The target is the ThiamineS protein from Actinomycetes.

Target sequence: MAVTVYIPGALRNEAEGAKSLDVEVDANATLGAVLDTVASRHPRLGRRVRDERGQVRRYVNVFIGDDECRTLSGVDTKVPDGTEVRILPSVAGG

Starting nanobody, numbered sequentially along the chain: QVQLQESGGGLVQPGGSLRLSCAASGSIDDVDAMGWYRQAPGKQREPVAISLIGGITEYAEPVKGRFTISRDNAQNKVYLQMNSLKPEDTAVYYCWLEDRETLDESWGQGTQVTVSS

Structure prediction before any mutation:
Amino acid sequence: MAVTVYIPGALRNEAEGAKSLDVEVDANATLGAVLDTVASRHPRLGRRVRDERGQVRRYVNVFIGDDECRTLSGVDTKVPDGTEVRILPSVAGG
Amino acid sequence: QVQLQESGGGLVQPGGSLRLSCAASGSIDDVDAMGWYRQAPGKQREPVAISLIGGITEYAEPVKGRFTISRDNAQNKVYLQMNSLKPEDTAVYYCWLEDRETLDESWGQGTQVTVSS
Repeated sequence: MAVTVYIPGALRNEAEGAKSLDVEVDANATLGAVLDTVASRHPRLGRRVRDERGQVRRYVNVFIGDDECRTLSGVDTKVPDGTEVRILPSVAGG
Repeated sequence: QVQLQESGGGLVQPGGSLRLSCAASGSIDDVDAMGWYRQAPGKQREPVAISLIGGITEYAEPVKGRFTISRDNAQNKVYLQMNSLKPEDTAVYYCWLEDRETLDESWGQGTQVTVSS
């Protein structure tokens, strides 16, 4: 199944200019699995999104549809087929 | 590209208030992230307040409880209400947004806020 991951303008250099990525994952994949595929294709983007423990860094927000992932199950949240994942900035790092 | 124009800056005494306004040249209905950054002399530009998907708002720690971001999609405007201003809030304040569909960033020209006795 495919998930579209949208890249904010501030991070596009880490994704070689891509505005979005179509990510192929297994059925019942978690956000963590989606982000693993992103990191395998764009390692610099992956490091900007998640820390060494695999958790989303506090200076970004990752939305699954309209829900910020930390209000759900974080990286363990299941991502339905056709769901849009949006990486957006956060003020928490500043 | 959506163009942004800030207004409402100025000189104010400590403890005072200002309301910044940002007029967008087009619809902000399709904007997932928009808000305000600031740059003080000799410092890097930093985020101040951001409005996100689902009505979520975030504030930098130094401004929590004092600043309030709001948006008026019908008028294509974003506001920053700044209360209990301190000298350390002195900066150029920039309106910013990222379009959902184009994924492009837009920045205003900036408006100066000076907090001085």

Every structure here is modelled, and every verdict on binding is a prediction from those models rather than a measurement.

## Step 1: positions 32 and 103

The short version for D32->N with L103->V: likely better binding, and both changes are kept. In CDR1, N32 trades a salt bridge with the target's R86 for a hydrogen bond, still resting against L88. In CDR3, the smaller V103 lets go of the target's K19 but keeps Y6 and a backbone hydrogen bond to R12. Neighboring contacts rearrange too, so neither change can claim the gain.

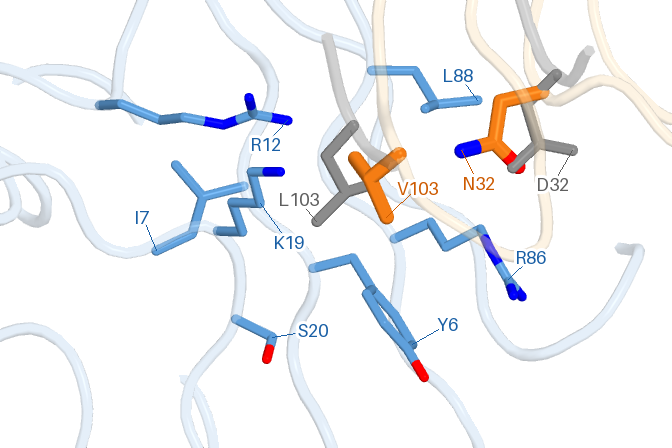
L103->V and D32->N near the target's Y6, R12, R86 and L88, with old side chains gray, new ones orange and target residues blue. In every panel, a dashed line is a polar contact in that particular model; the text goes by what most predictions agree on, which may be fewer bonds.

## Step 2: positions 52 and 100

In simulations, the L52->I, R100->K variant is predicted to bind far less favorably than the current lead. L52 in CDR2 had lain against the target's L88, while R100 in CDR3 touched R86 and paired with D66. The changes look conservative, yet the model cannot place the variant reliably, leaving the cause open.

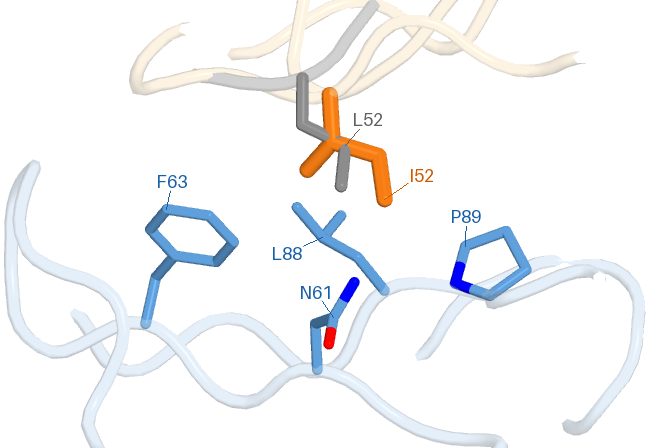
L52->I beside the target's N61, F63, L88 and P89.

## Step 3: positions 100 and 104

With R100->I and D104->G, the nanobody is predicted to associate less readily than the current lead. These CDR3 changes remove the charges that paired with the target's D66 and K19, respectively. That is a plausible cost, though there is no dependable pose to confirm it.

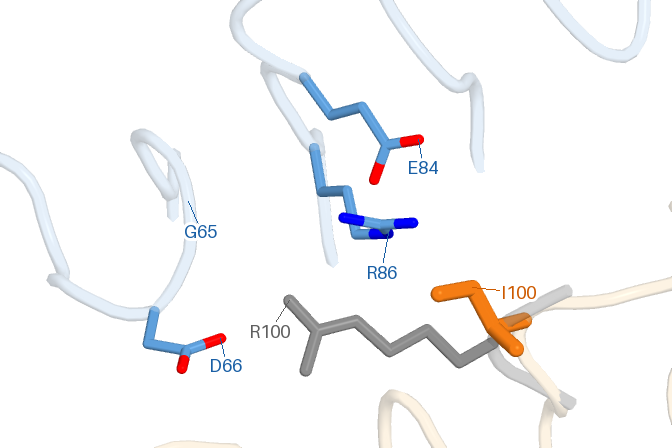
R100->I near the target's D66, E84 and R86, with the variant laid onto the earlier design's pose.

## Step 4: positions 54 and 59

The binder takes G54->H and Y59->F, and predicted binding is badly impaired. These CDR2 residues had only grazed the target's D66 and V91, respectively, and the variant's placement is uncertain. The contacts don't explain the loss, although replacing a glycine can strain a loop.

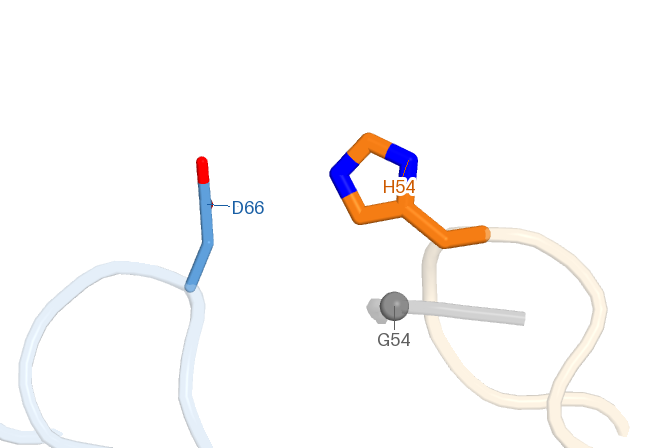
G54->H next to the target's D66.

## Step 5: position 103

For V103->E, expect much better binding; this becomes the current lead. Glutamate keeps the contact with the target's Y6 and the backbone bond to R12, and reaches farther to touch K19 and hydrogen-bond to S20. The binder's N32 and E98 also engage Y6, while R100 leaves D66. A longer, acidic side chain probably suits this polar patch with its nearby positive charges.

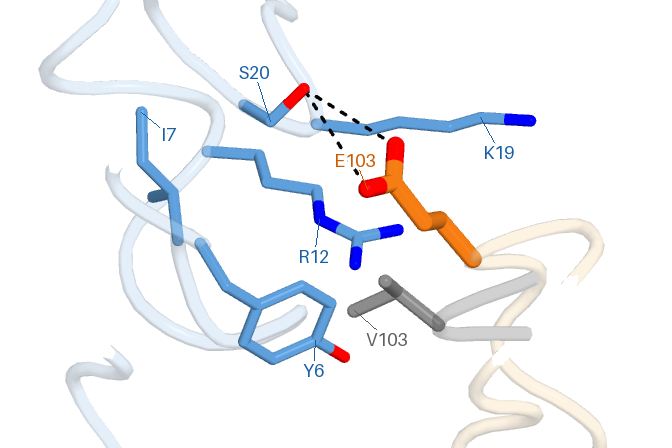
V103->E among the target's Y6, R12, K19 and S20.

## Step 6: positions 58, 98, 100 and 103

Modelled with the target, the variant carrying E58->N, E98->S, R100->Y and E103->N binds far less favorably than the current lead. In CDR2, N58 retains the target's N61 but loses hydrogen bonds to S90 and the V91 backbone. S98 gives up the target's P8 and G9, and N103 gives up S20. Y100 turns a salt bridge with the target's E84 into a hydrogen bond. Shortened reach and lost charge could both contribute.

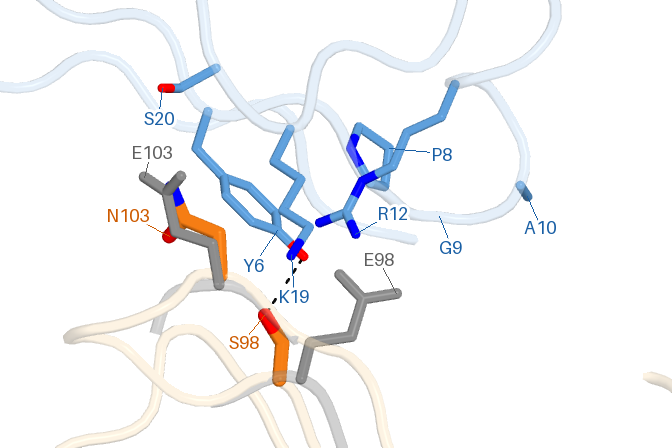
E103->N and E98->S near the target's Y6, P8, G9, K19 and S20.

## Step 7: positions 53 and 98

The I53->K, E98->D variant is expected to associate far less readily than the current lead. I53 in CDR2 had covered the target's F63, R86 and L88; lysine abandons them for a salt bridge with D66. The shorter D98 holds the target's Y6 but loses P8 and G9. The new ion pair apparently cannot repay these losses.

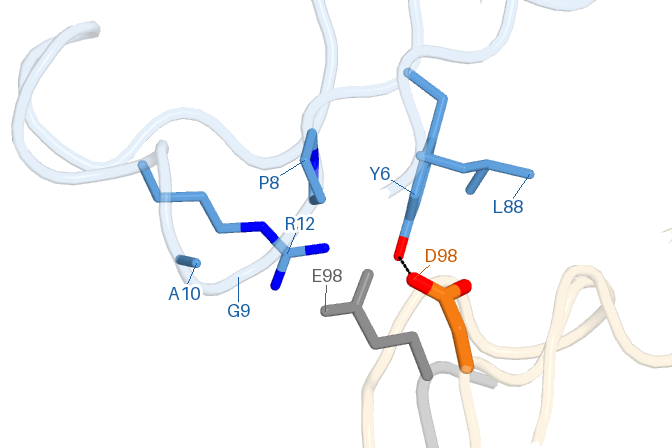
E98->D beside the target's Y6, P8 and G9.

## Step 8: position 58

E58->Q is made alone, and predicted binding falls sharply. E58 had hydrogen-bonded to the target's N61, S90 and V91 backbone. Glutamine has similar reach without the charge, but the model finds no convincing pose. The charge may matter in this particular lead.

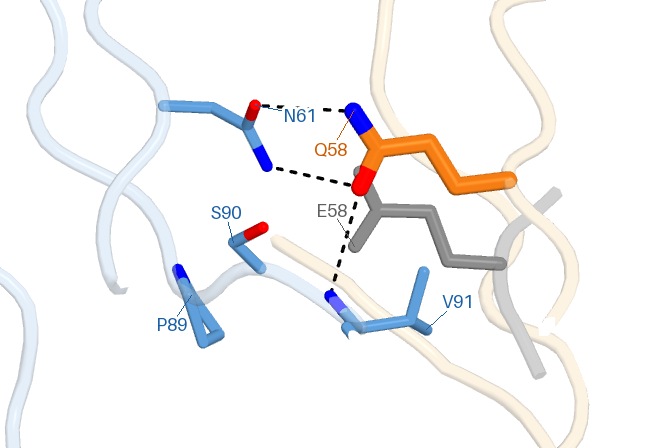
E58->Q near the target's N61, S90 and V91.

## Step 9: position 53

The verdict on I53->K by itself: likely much worse binding. The variant cannot be placed with confidence. Lysine removes a hydrophobic contact with the target's F63 and L88 and brings a positive charge near R86, and this lead seems unable to absorb that.

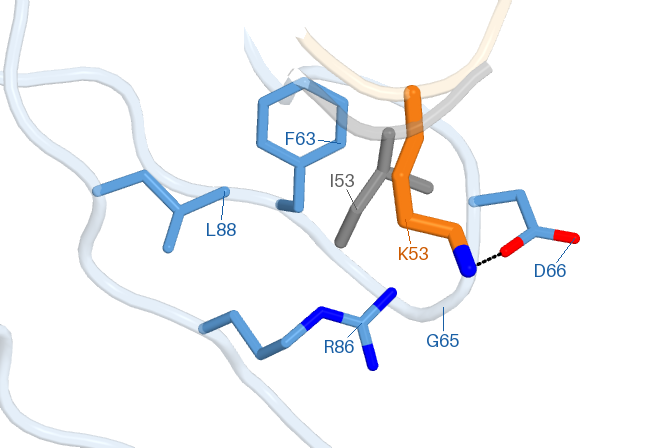
I53->K near the target's F63, D66, R86 and L88.

## Step 10: positions 53 and 104

The variant with I53->K and D104->E is computed to bind far less favorably than the current lead, again without a trustworthy pose. Glutamate preserves the charge that paired with the target's K19, but offers no rescue. The lysine alone was enough for a drop of this kind.

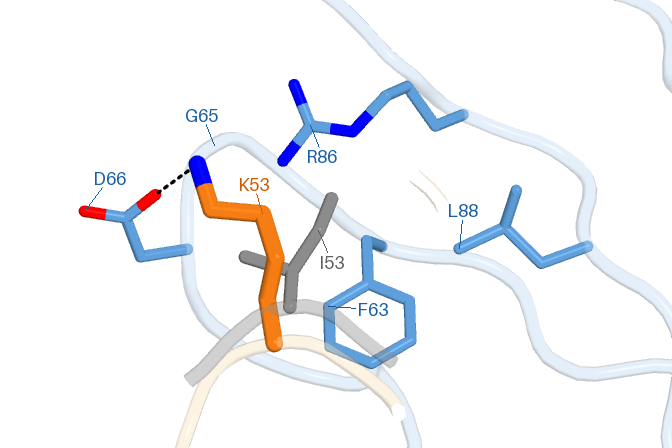
I53->K with the target's F63, D66, R86 and L88 around it.

## Step 11: positions 56 and 58

Carrying I56->Y and E58->Q, the nanobody is predicted to associate far less readily than the current lead. In CDR2, Y56 keeps the target's F63, adds E68 and hydrogen-bonds to T71, while Q58 preserves glutamate's hydrogen bonds. The binder's E103 does lose the target's S20, but the contacts hardly explain so large a fall. E58->Q is the suspect, given step 8.

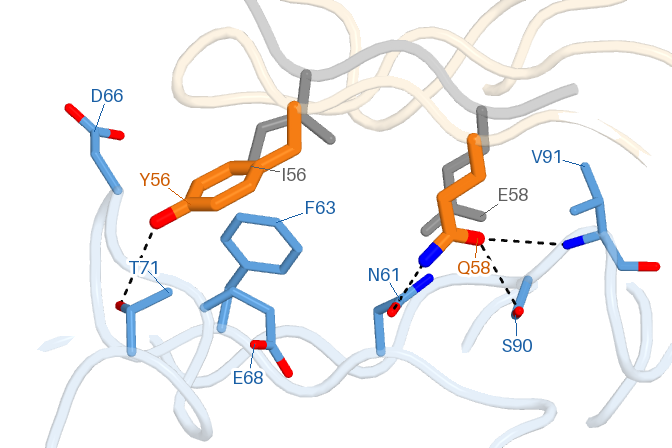
E58->Q and I56->Y near the target's N61, F63, E68, T71 and V91.

## Step 12: positions 52, 53, 56 and 104

The binder receives L52->Y, I53->K, I56->Y and D104->H, and predicted binding improves, so the whole set is carried forward. Y52 keeps leucine's contact with the target's F63 and L88 and adds hydrogen bonds to N61 and the P89 backbone. Y56 spans the target's F63 and E68. K53 sits near the like-charged target R86, and H104 loses the salt bridge to K19, merely brushing R12.

Elsewhere in CDR3, E98 and T102 engage the target's R12, while E103 loosens its hold. The tyrosines may cover the hydrophobic patch well enough to make I53 dispensable, but no change is isolated here.

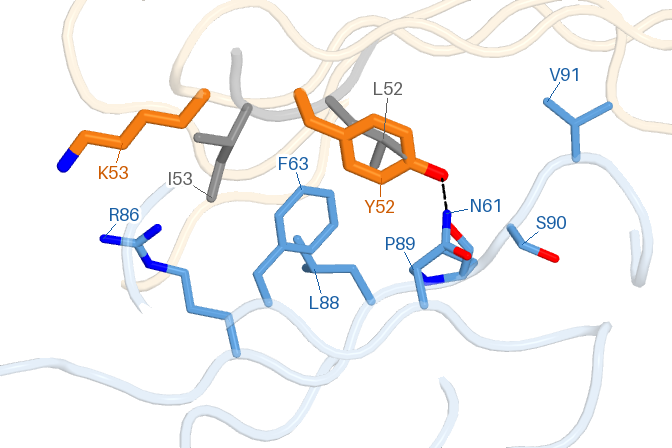
L52->Y and I53->K beside the target's N61, F63, R86, L88 and P89.

## Step 13: positions 52 and 103

For Y52->I with E103->G, binding is likely about the same, and the current lead stays. I52 keeps the target's F63 and L88 without tyrosine's hydrogen bonds, and G103 loses a salt bridge to K19 and the backbone bond to R12. New contacts, including a backbone hydrogen bond between the binder's K53 and the target's R86, may compensate. Neither original side chain seems indispensable here.

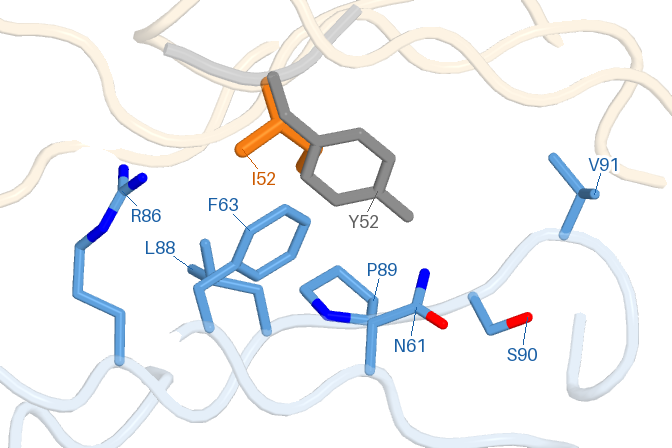
Y52->I near the target's N61, F63, L88 and P89.

## Step 14: positions 52, 100, 101 and 104

In the modelled complex, the Y52->I, R100->K, E101->S, H104->S variant binds far less favorably than the current lead. I52 behaves as before, and positions 101 and 104 had little contact to lose. K100, however, leaves the target's Y6 and the salt bridge to E84, making only a backbone bond to K19, and T102 loses the target's R12. Arginine's broad, flat charged group may be what is missed.

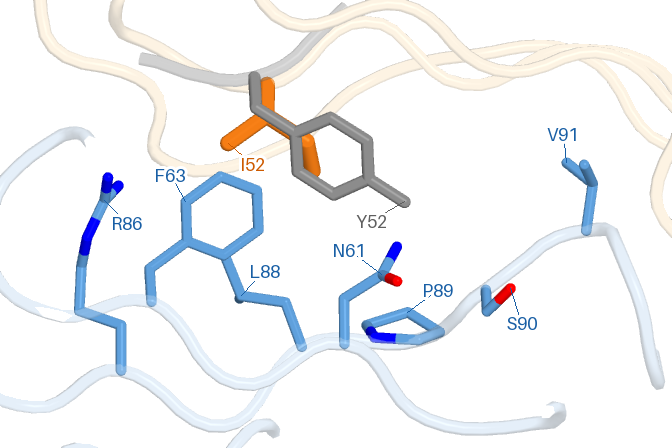
Y52->I against the target's F63 and L88, with N61 and P89 nearby.

## Step 15: positions 52 and 58

The Y52->F, E58->Q variant is computed to associate far less readily than the current lead. Lacking the hydroxyl, F52 keeps the target's F63 and L88 but loses the bonds to N61 and P89. Q58 holds its contacts, while N32 loses its bond to the target's R86. Step 13 tolerated losing the hydroxyl, so that alone is an unlikely explanation.

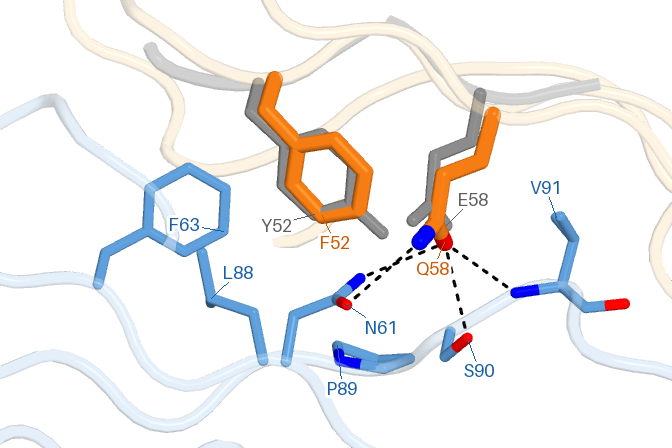
Y52->F and E58->Q near the target's N61, F63, P89 and V91.

## Step 16: position 98

E98->D is made alone, with no real effect on predicted binding, and is not kept. This time aspartate maintains contact with the target's Y6, P8 and G9, though it loses the salt bridge to R12. That ion pair appears to add little.

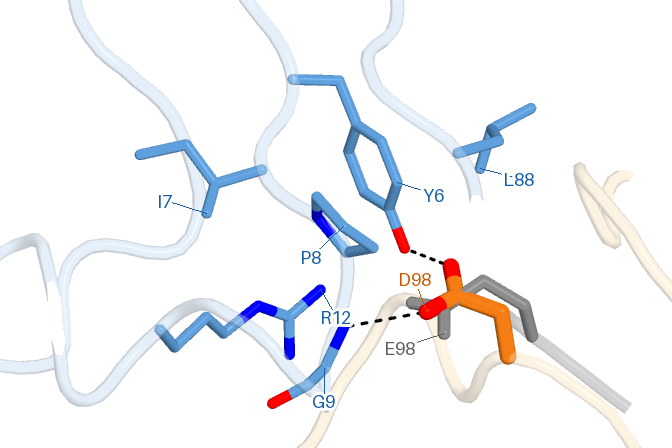
E98->D among the target's Y6, P8, G9 and R12.

## Step 17: positions 32, 54, 100 and 102

The outlook for N32->I, G54->D, R100->F and T102->D: likely much worse binding, with no reliable pose. I32 and F100 cannot reproduce the hydrogen bond to the target's R86 or the salt bridge to E84, and D54 would put an acid near its D66. T102 had bonded to the target's R12 through the backbone. The blame cannot be divided.

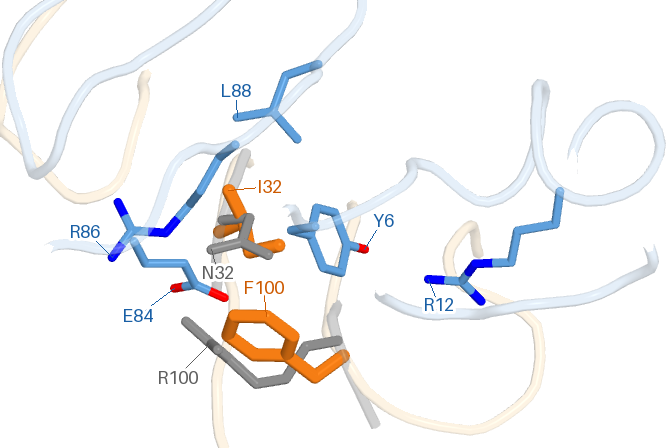
R100->F and N32->I near the target's Y6, E84 and R86, with the variant laid onto the earlier design's pose.

## Step 18: positions 58 and 99

In simulations, the E58->Q, D99->I variant is predicted to bind more favorably than the current lead, and both changes are kept. Q58 makes the same contacts with the target's N61 and V91, and I99 in CDR3 keeps the backbone bond to Y6. The binder's R100 no longer crowds the like-charged target R86, which may help. Otherwise the contacts say little about why glutamine now works, and I99 is never tried alone.

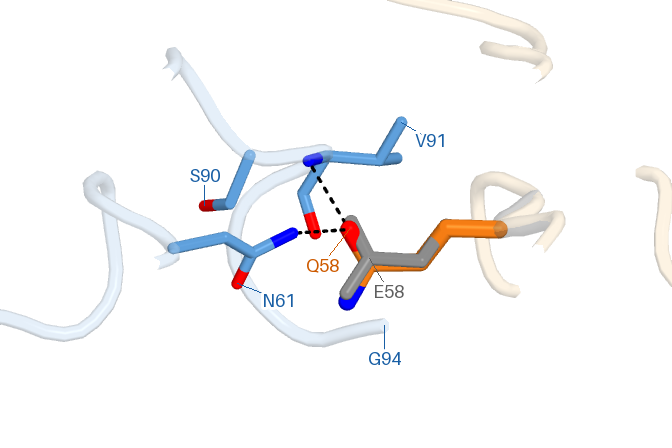
E58->Q beside the target's N61, S90 and V91.

## Step 19: position 50

With I50->L, the nanobody is predicted to associate about as readily as the current lead, which is retained. Either side chain at this CDR2 position rests against the target's V91, suggesting that hydrophobic bulk matters more than branching.

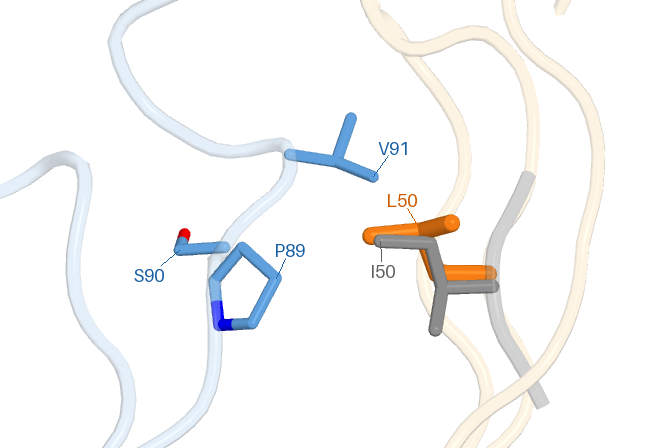
I50->L near the target's P89, S90 and V91.

## What the predictions favor

The best design overall comes from step 18 and is predicted to bind far better than the start, with a confidently modelled interface. It carries D32->N, L52->Y, I53->K, I56->Y, E58->Q, D99->I, L103->E and D104->H.

Final sequence: QVQLQESGGGLVQPGGSLRLSCAASGSIDDVNAMGWYRQAPGKQREPVAISYKGGYTQYAEPVKGRFTISRDNAQNKVYLQMNSLKPEDTAVYYCWLEIRETEHESWGQGTQVTVSS

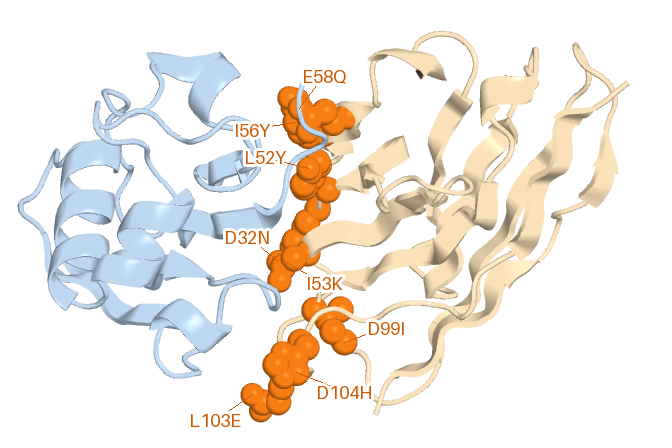
The final complex, with the target pale blue, the binder pale orange and side chains that differ from the start as orange spheres.

The predictions favor hydrophobic cover for the target's F63, L88, P89 and V91, supplied by the binder's P47, I50, Y52, Y56 and W96. Position 58 suits a long polar side chain that reaches the target's N61 and V91 backbone, and N32 offers hydrogen bonds to its Y6 and R86.

CDR3 holds the other side. An acid at 98 meets the target's Y6, P8 and G9, R100 pairs with its E84, and positions 99 and 102 make backbone bonds to its Y6 and R12. Glutamate at 103 brings a large predicted gain when introduced, but matters less once the interface rearranges.

Avoid replacing R100 or G54: every such variant is predicted to be worse, though always alongside other changes. Avoid I53->K or E58->Q in isolation, too, since each is computed to be costly alone and succeeds only in a particular combination.